User: How can a small protein grip a site where an exposed tryptophan and other greasy side chains sit among charged, glycine-rich loops? The target is a DUF1618 domain-containing protein from wheat, and the binder is a 63-residue minibinder.

Target: MDLSQIFYHTTNCVITVGSAIGWVDLWRGIILWDMLGNEQTLSGVPVPLPMKQIRASDASGRRLGHARYTRGVSCINGRLRFVELQFEVVHLHGLYDEETGWPISEMKSWTITTWSNGGMSELYSDWDEDCTLRASEIAVGDDTKSELSLLLQDGCDDHADAEQRGLQNLFVSDPHFGMNDSDADGDIIYLTARVRFLHPKSWILAIDIKNHRLQSVAMSAPLPKGLPCVDSNYCTCIISKCTN

Starting binder: MTIEELIEEIEMYYNIDIEAMLEDGASKEEMKEAFEEFLEDIKGSSKYEEYKELLEEYLDEIN

In silico complex, binder last:
Amino acid sequence: MDLSQIFYHTTNCVITVGSAIGWVDLWRGIILWDMLGNEQTLSGVPVPLPMKQIRASDASGRRLGHARYTRGVSCINGRLRFVELQFEVVHLHGLYDEETGWPISEMKSWTITTWSNGGMSELYSDWDEDCTLRASEIAVGDDTKSELSLLLQDGCDDHADAEQRGLQNLFVSDPHFGMNDSDADGDIIYLTARVRFLHPKSWILAIDIKNHRLQSVAMSAPLPKGLPCVDSNYCTCIISKCTN
Amino acid sequence: MTIEELIEEIEMYYNIDIEAMLEDGASKEEMKEAFEEFLEDIKGSSKYEEYKELLEEYLDEIN
């Protein structure tokens, strides 16, 4: 682990990794402390996409937004799993959202990338990229099509309401692995979705990245920012556990 | 709307971390310049005066 990563570590969340505790900085890395080891071993694992440059003047991460909006980490079946969202957004100047007061924006596309590190018998040394899945590649079956259509209709009064919208046009954020997928090797990614940038109404998408399929869509109750998420379908970084 | 909510929205829109800027010693003038860019972006919005007042009060409370 790079020493500059250790000096500038800012813990976003805490996870359990087998017998170890992981203090996670989603921009930099995970500090692991093995509590069951007789010698209390401490080690570090950089994230798969660390900040491209760490300059002394910018080592705090202050020019980057909050990492949890686009990144997530968990330990599933003894493996560290990491997810990142990438976006293509266009901002339209001079047009304003009547509810938020902000300029209108259009999401053109988004992509999920996932990574794995380690296994049941191995040290956490290297990340392997598992999946890169563009929103346009996600299949929408008949059992989710009507719910997705209801979600998309919320945006019909946008300036882009004359254009047909799809899953790829949703503003997605806060990606994470589900806590209740012991029989799926972390193959479901949960996302918060909104039809407009910063819209107060939000939805939860469950994306099956193994089968490239939209598994579910559910409207969630709006929560004040700054409060913990209490949606039972939405597991966030309180404590993550690795099993087996 | 609260100032905490507005700050978070600014952070999301510009992809910045205002709390980290303050922790690193950003001056009141540096913060004012950042907020002036936001106010210019929303000058035609019905929320302009509300958000301007919130940010001016916030600037008076820092430093």

Expert: It must cover nonpolar surface while giving nearby polar groups partners. All structures and outcomes here are computed, not measured. Each trial is compared with the best design so far, the parent sequence.

User: What would you anticipate from E11H, N15S and M21Y?

Expert: A large predicted decline. In the parent sequence, E11 hydrogen-bonds to target H66, and N15 pairs backbones with target G65. The variant has no reliable placement, so the cause is unclear.

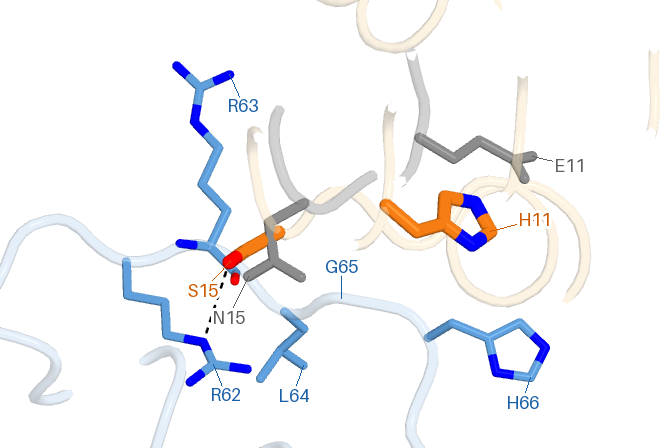
N15S and E11H beside target G65 and H66, with old side chains gray, new ones orange and target residues blue. Here and below, any dashes link polar atoms that lie close in one sampled model; the text counts only contacts that most of the models share.

User: Could E9Q weaken the interaction?

Expert: Unlikely; it is predicted to strengthen it, and is carried forward. Either side chain on helix 1 hydrogen-bonds to target W102 and lies against target L198, while binder M21 now reaches target R62. A neutral amide probably costs less to bury than a carboxylate.

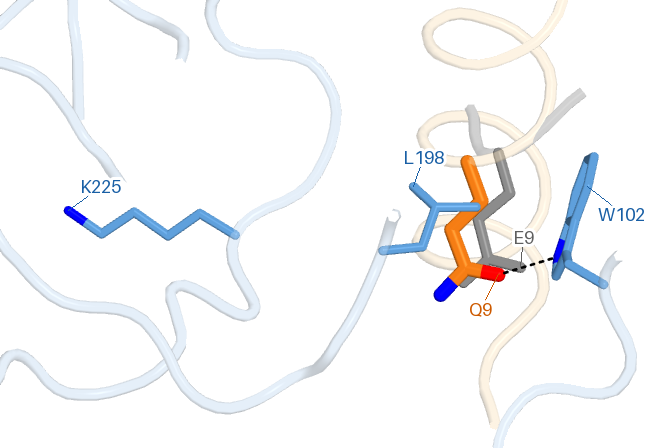
E9Q near target W102 and L198.

User: Assume E5L, L6E, I42K and G44E are introduced. Is binding predicted to drop?

Expert: Yes, sharply, with no dependable binding arrangement. Binder L6 and I42 originally graze target W102 and P103, respectively. Charges there might disturb the interface or the fold.

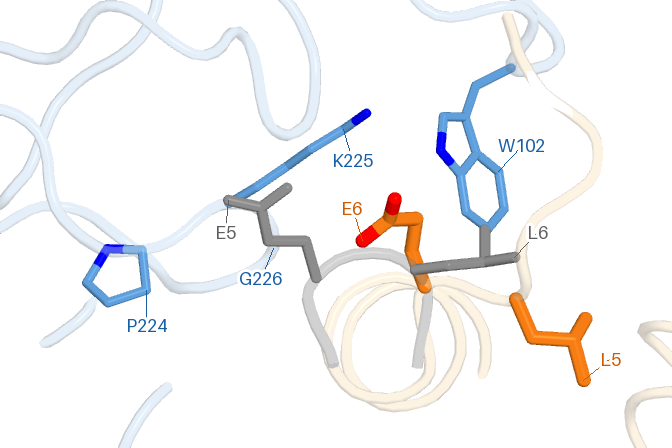
L6E and E5L with target W102 and K225.

User: Does a variant with Y13L, E19A and E23F gain or lose affinity?

Expert: It loses much of its predicted affinity. Leucine keeps target W102 and F197 but misses target H91 and P103. The other positions make no steady contact, which suggests the missing ring matters.

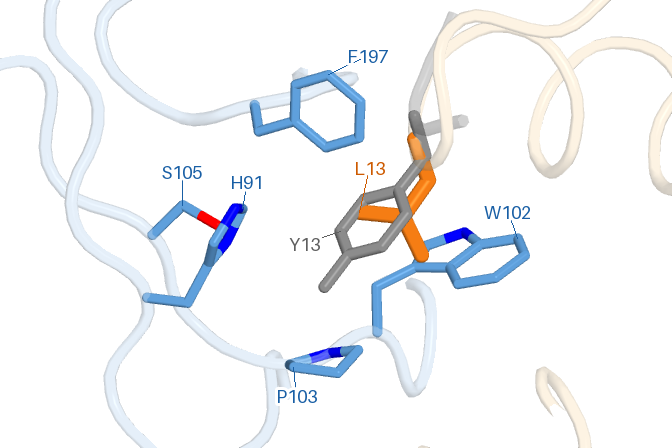
Y13L among target H91, W102, P103 and F197.

User: How do N15D, A20G and Y51F change affinity?

Expert: They are predicted to raise it, and all join the parent sequence. On helix 4, F51 trades a hydrogen bond to target T100's backbone for contact with target W102. Binder D15 keeps its backbone pairing, G20 brushes target R63, and K47 gains a bond to target E99's backbone. Aromatic packing may help, though no replacement is isolated.

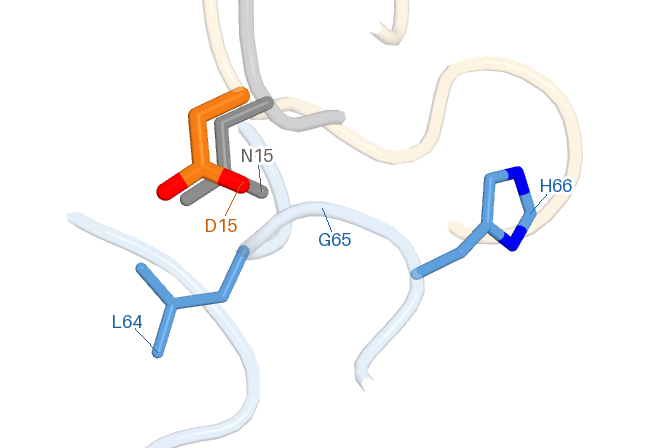
N15D beside target L64, G65 and H66.

User: True or false: Q9D, M12P, Y13R and E37Y would cost some binding.

Expert: True; the predicted loss is large, and no trustworthy complex emerges. Proline may break helix 1 where M12 meets target Y69 and L198, while D9 and R13 put charges at positions that face target W102.

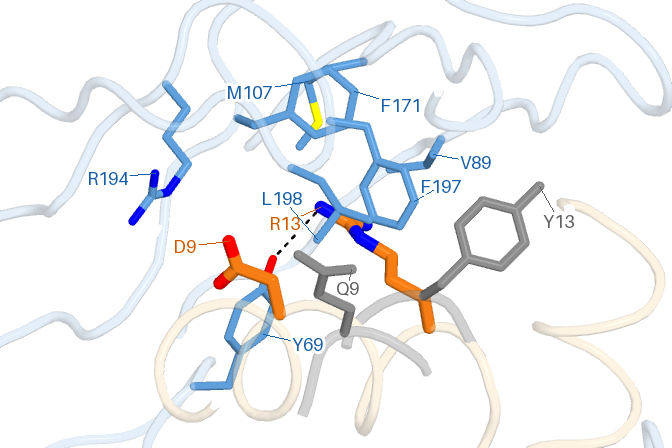
Y13R and Q9D with target Y69, F197 and L198.

User: What would you expect from E11D, Y13W, K43R and K47R?

Expert: A steep predicted decline. Binder D11 retains target H66, W13 keeps tyrosine's neighbors but loses its hydrogen bond to target H91, and R47 switches backbone partners from target E99 to T100. Binder Y14 leaves target W102, perhaps crowded by the larger ring.

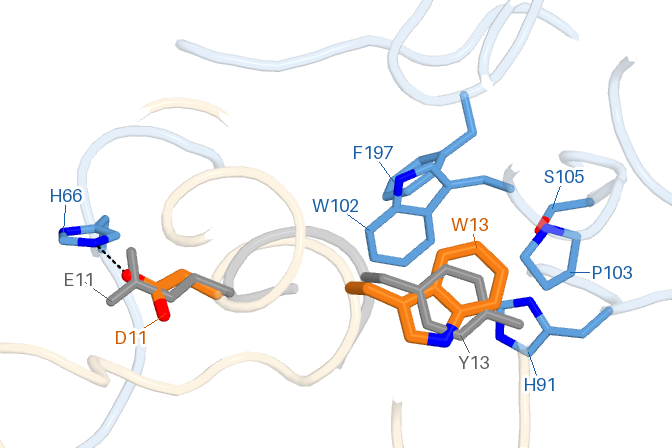
Y13W and E11D near target H66, H91 and W102.

User: Could E11D, I16V, D17N and S46P weaken binding?

Expert: Unlikely; modelled binding improves, and all are kept. In a binder loop, P46 rests against target Y96, E98 and G101, where serine has no steady contact. Binder N17 reaches target R63, D11 holds target H66, and V16 stays peripheral, although D15 loses its backbone pairing. Proline plausibly adds both surface and rigidity, but the credit belongs to the set.

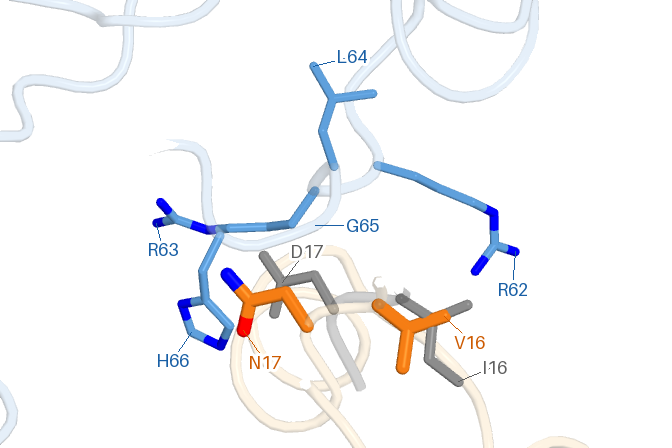
D17N and I16V beside target R63 and H66.

User: With E5N, Q9V and D24N, is binding predicted to drop?

Expert: Yes, greatly, and the binder shifts. Valine cannot make glutamine's hydrogen bond to target W102. On helix 2, N24 turns to target S60 and R62, and the salt bridges from binder positions 23 and 24 to target R63 disappear. Either loss could matter.

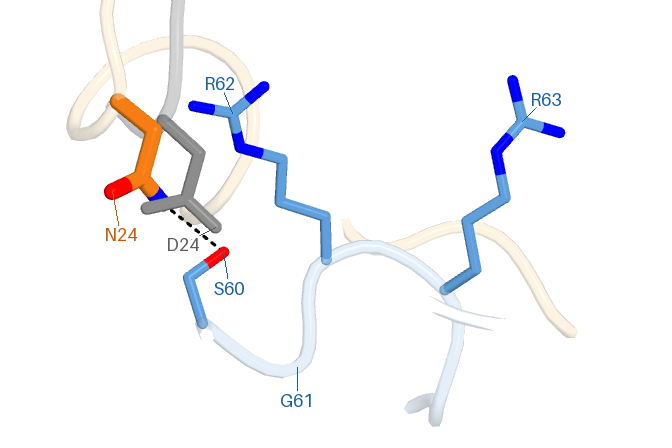
D24N near target S60, R62 and R63.

User: Do D41A, P46K and F51Y gain or lose affinity?

Expert: They lose predicted affinity. Binder K46 gives up proline's contacts, and Y51 leaves target W102 to bond with target T100 again, while A41 touches only lightly. This supports nonpolar packing at positions 46 and 51.

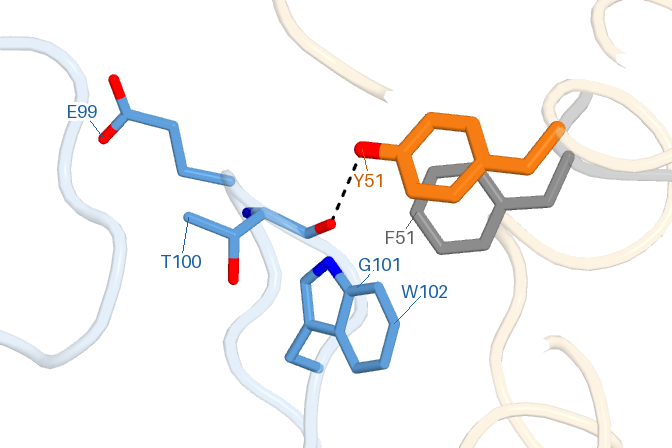
F51Y beside target T100 and W102.

User: How do M12I, Y14N, N17D and I42L change affinity?

Expert: Computed affinity is about unchanged, so the parent sequence stays. Binder I12 adds target H66 and F197, and L42 meets target W102 as N14 leaves it. Binder D17 and D11 lose target H66. Gains and losses may cancel.

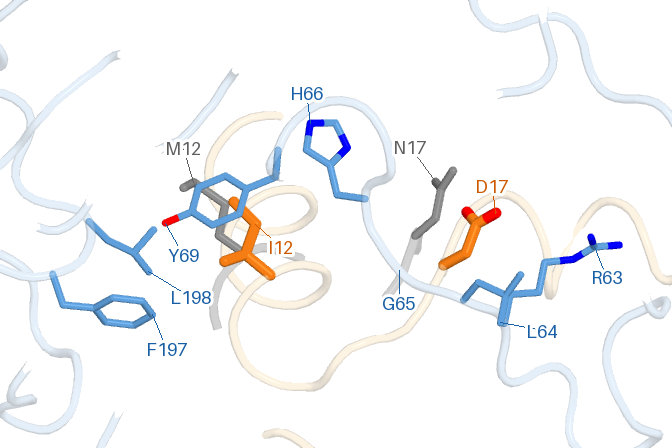
M12I and N17D with target R63, H66, Y69 and F197.

User: True or false: E5Q, N17H and I42F would cost binding.

Expert: True, by prediction. Binder H17 keeps asparagine's partners and Q5 has none. On helix 3, F42 swaps target Y96 for W102, which binder F38 no longer contacts. Leucine makes a similar swap in the previous trial without net harm, so bulk may be the problem.

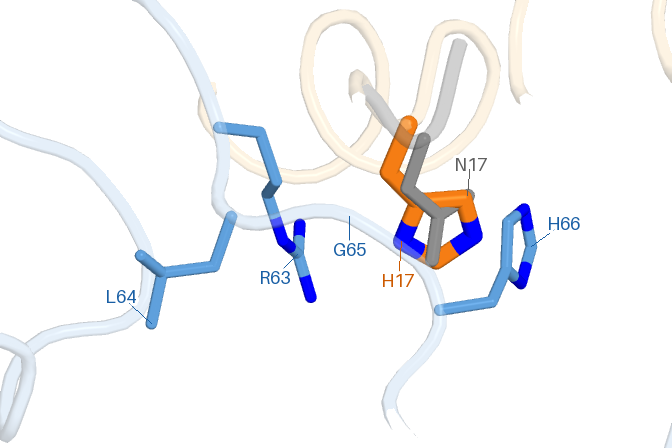
N17H beside target R63 and H66.

User: What do you anticipate from Q9E, N17D and P46S?

Expert: A predicted decline. Binder E9 returns a charge beside target W102, D17 loses target R63, and S46 merely skims target E98. Reversing the favorable E9Q probably contributes, as may losing proline's packing.

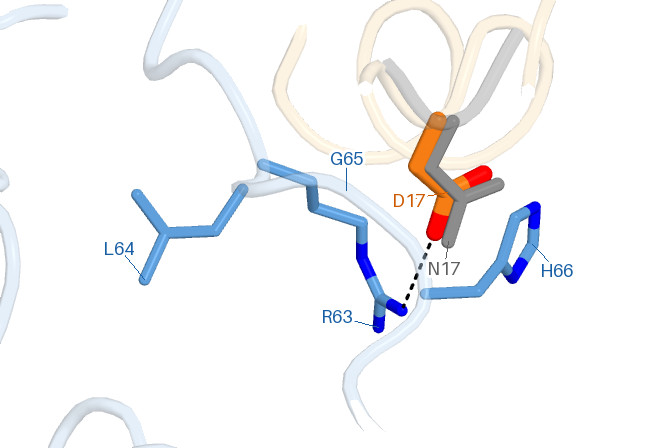
N17D near target R63 and H66.

User: Could E8R, M21Y and D24G weaken the interaction?

Expert: Yes, it is predicted to weaken. The salt bridges from binder E8 to target R68 and from binder E23 and D24 to target R63 vanish. New contacts from Y21 to target S60 and R62 apparently fail to compensate.

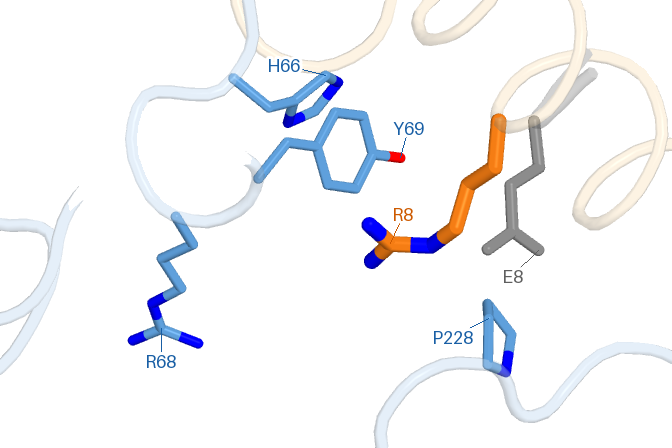
E8R near target R68 and Y69.

User: Assume I10W, D24N and F51Q. Does predicted binding drop?

Expert: Yes, steeply. Binder W10 still meets target W102, but Q51 abandons that ring for target T100's backbone, and N24 cannot form a salt bridge with target R63. Losing both packing and charge pairing is a plausible cause.

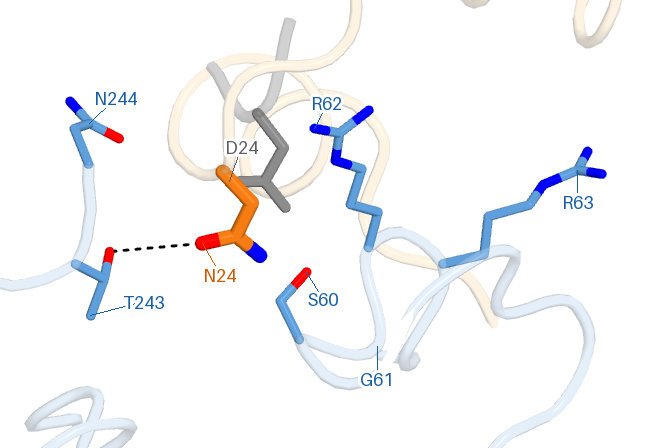
D24N with target R62 and R63.

User: Is affinity gained or lost with E5K, Y13I, D41N and K47F?

Expert: Much is predicted to be lost, and the binder's placement is uncertain. The replacements remove the Y13 ring and the K47 side chain that lies along target E99 to G101, but their effects cannot be separated.

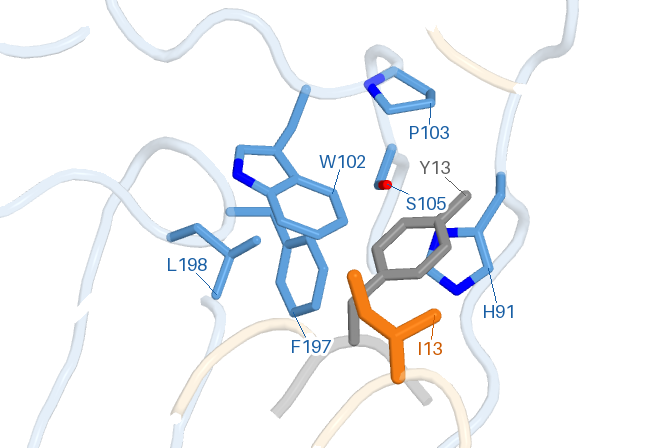
Y13I, laid onto the parent sequence's pose, among target H91, W102 and F197.

User: How do G20E, E30Y, S45V and F51S change affinity?

Expert: They are predicted to lower it greatly. Binder V45 lacks the hydroxyl that bonds to target G101's backbone, and S51 hardly reaches target W102. Binder E20 and Y30 offer little contact. The binder shifts, and its I10 and Y13 also leave target W102, suggesting the packing there comes apart.

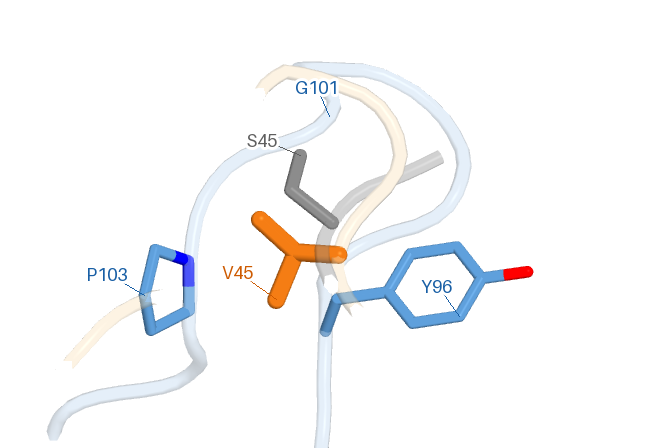
S45V beside target Y96, G101 and P103.

User: Which design is best overall, and what does this target want?

Expert: The best carries E9Q, E11D, N15D, I16V, D17N, A20G, S46P and Y51F. It is predicted to bind far better than the start, with a confidently modelled interface.

Final binder: MTIEELIEQIDMYYDVNIEGMLEDGASKEEMKEAFEEFLEDIKGSPKYEEFKELLEEYLDEIN

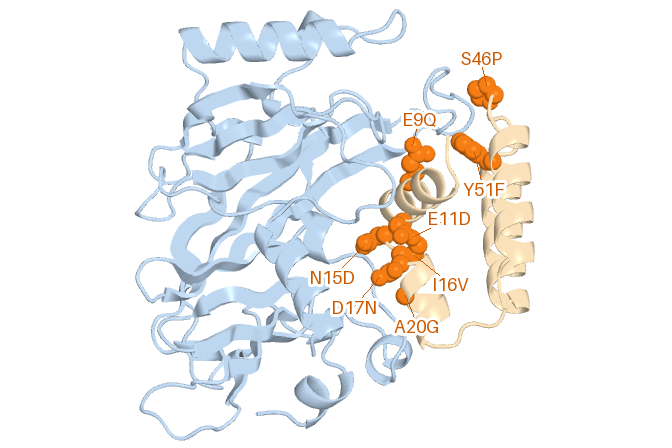
The final complex, with the target pale blue, the binder pale orange and replaced side chains as orange spheres.

The predictions favor surrounding target W102 with uncharged side chains: binder Q9, I10, Y13, F38 and F51. Only glutamine at 9 is tested alone, so the other preferences are inferences. Position 13 suits tyrosine, which spans target H91, P103 and F197, and position 51 suits phenylalanine over polar alternatives.

Along the target loop from Y96 to G101, they favor binder P46 for packing, with S45 and K47 bonding to the backbone. At the rim, they favor acidic binder E23 and D24 facing target R63.

They disfavor sets that put charge beside target W102, resize binder Y13, remove the acid at 24, place lysine or phenylalanine at 42, or insert proline into helix 1.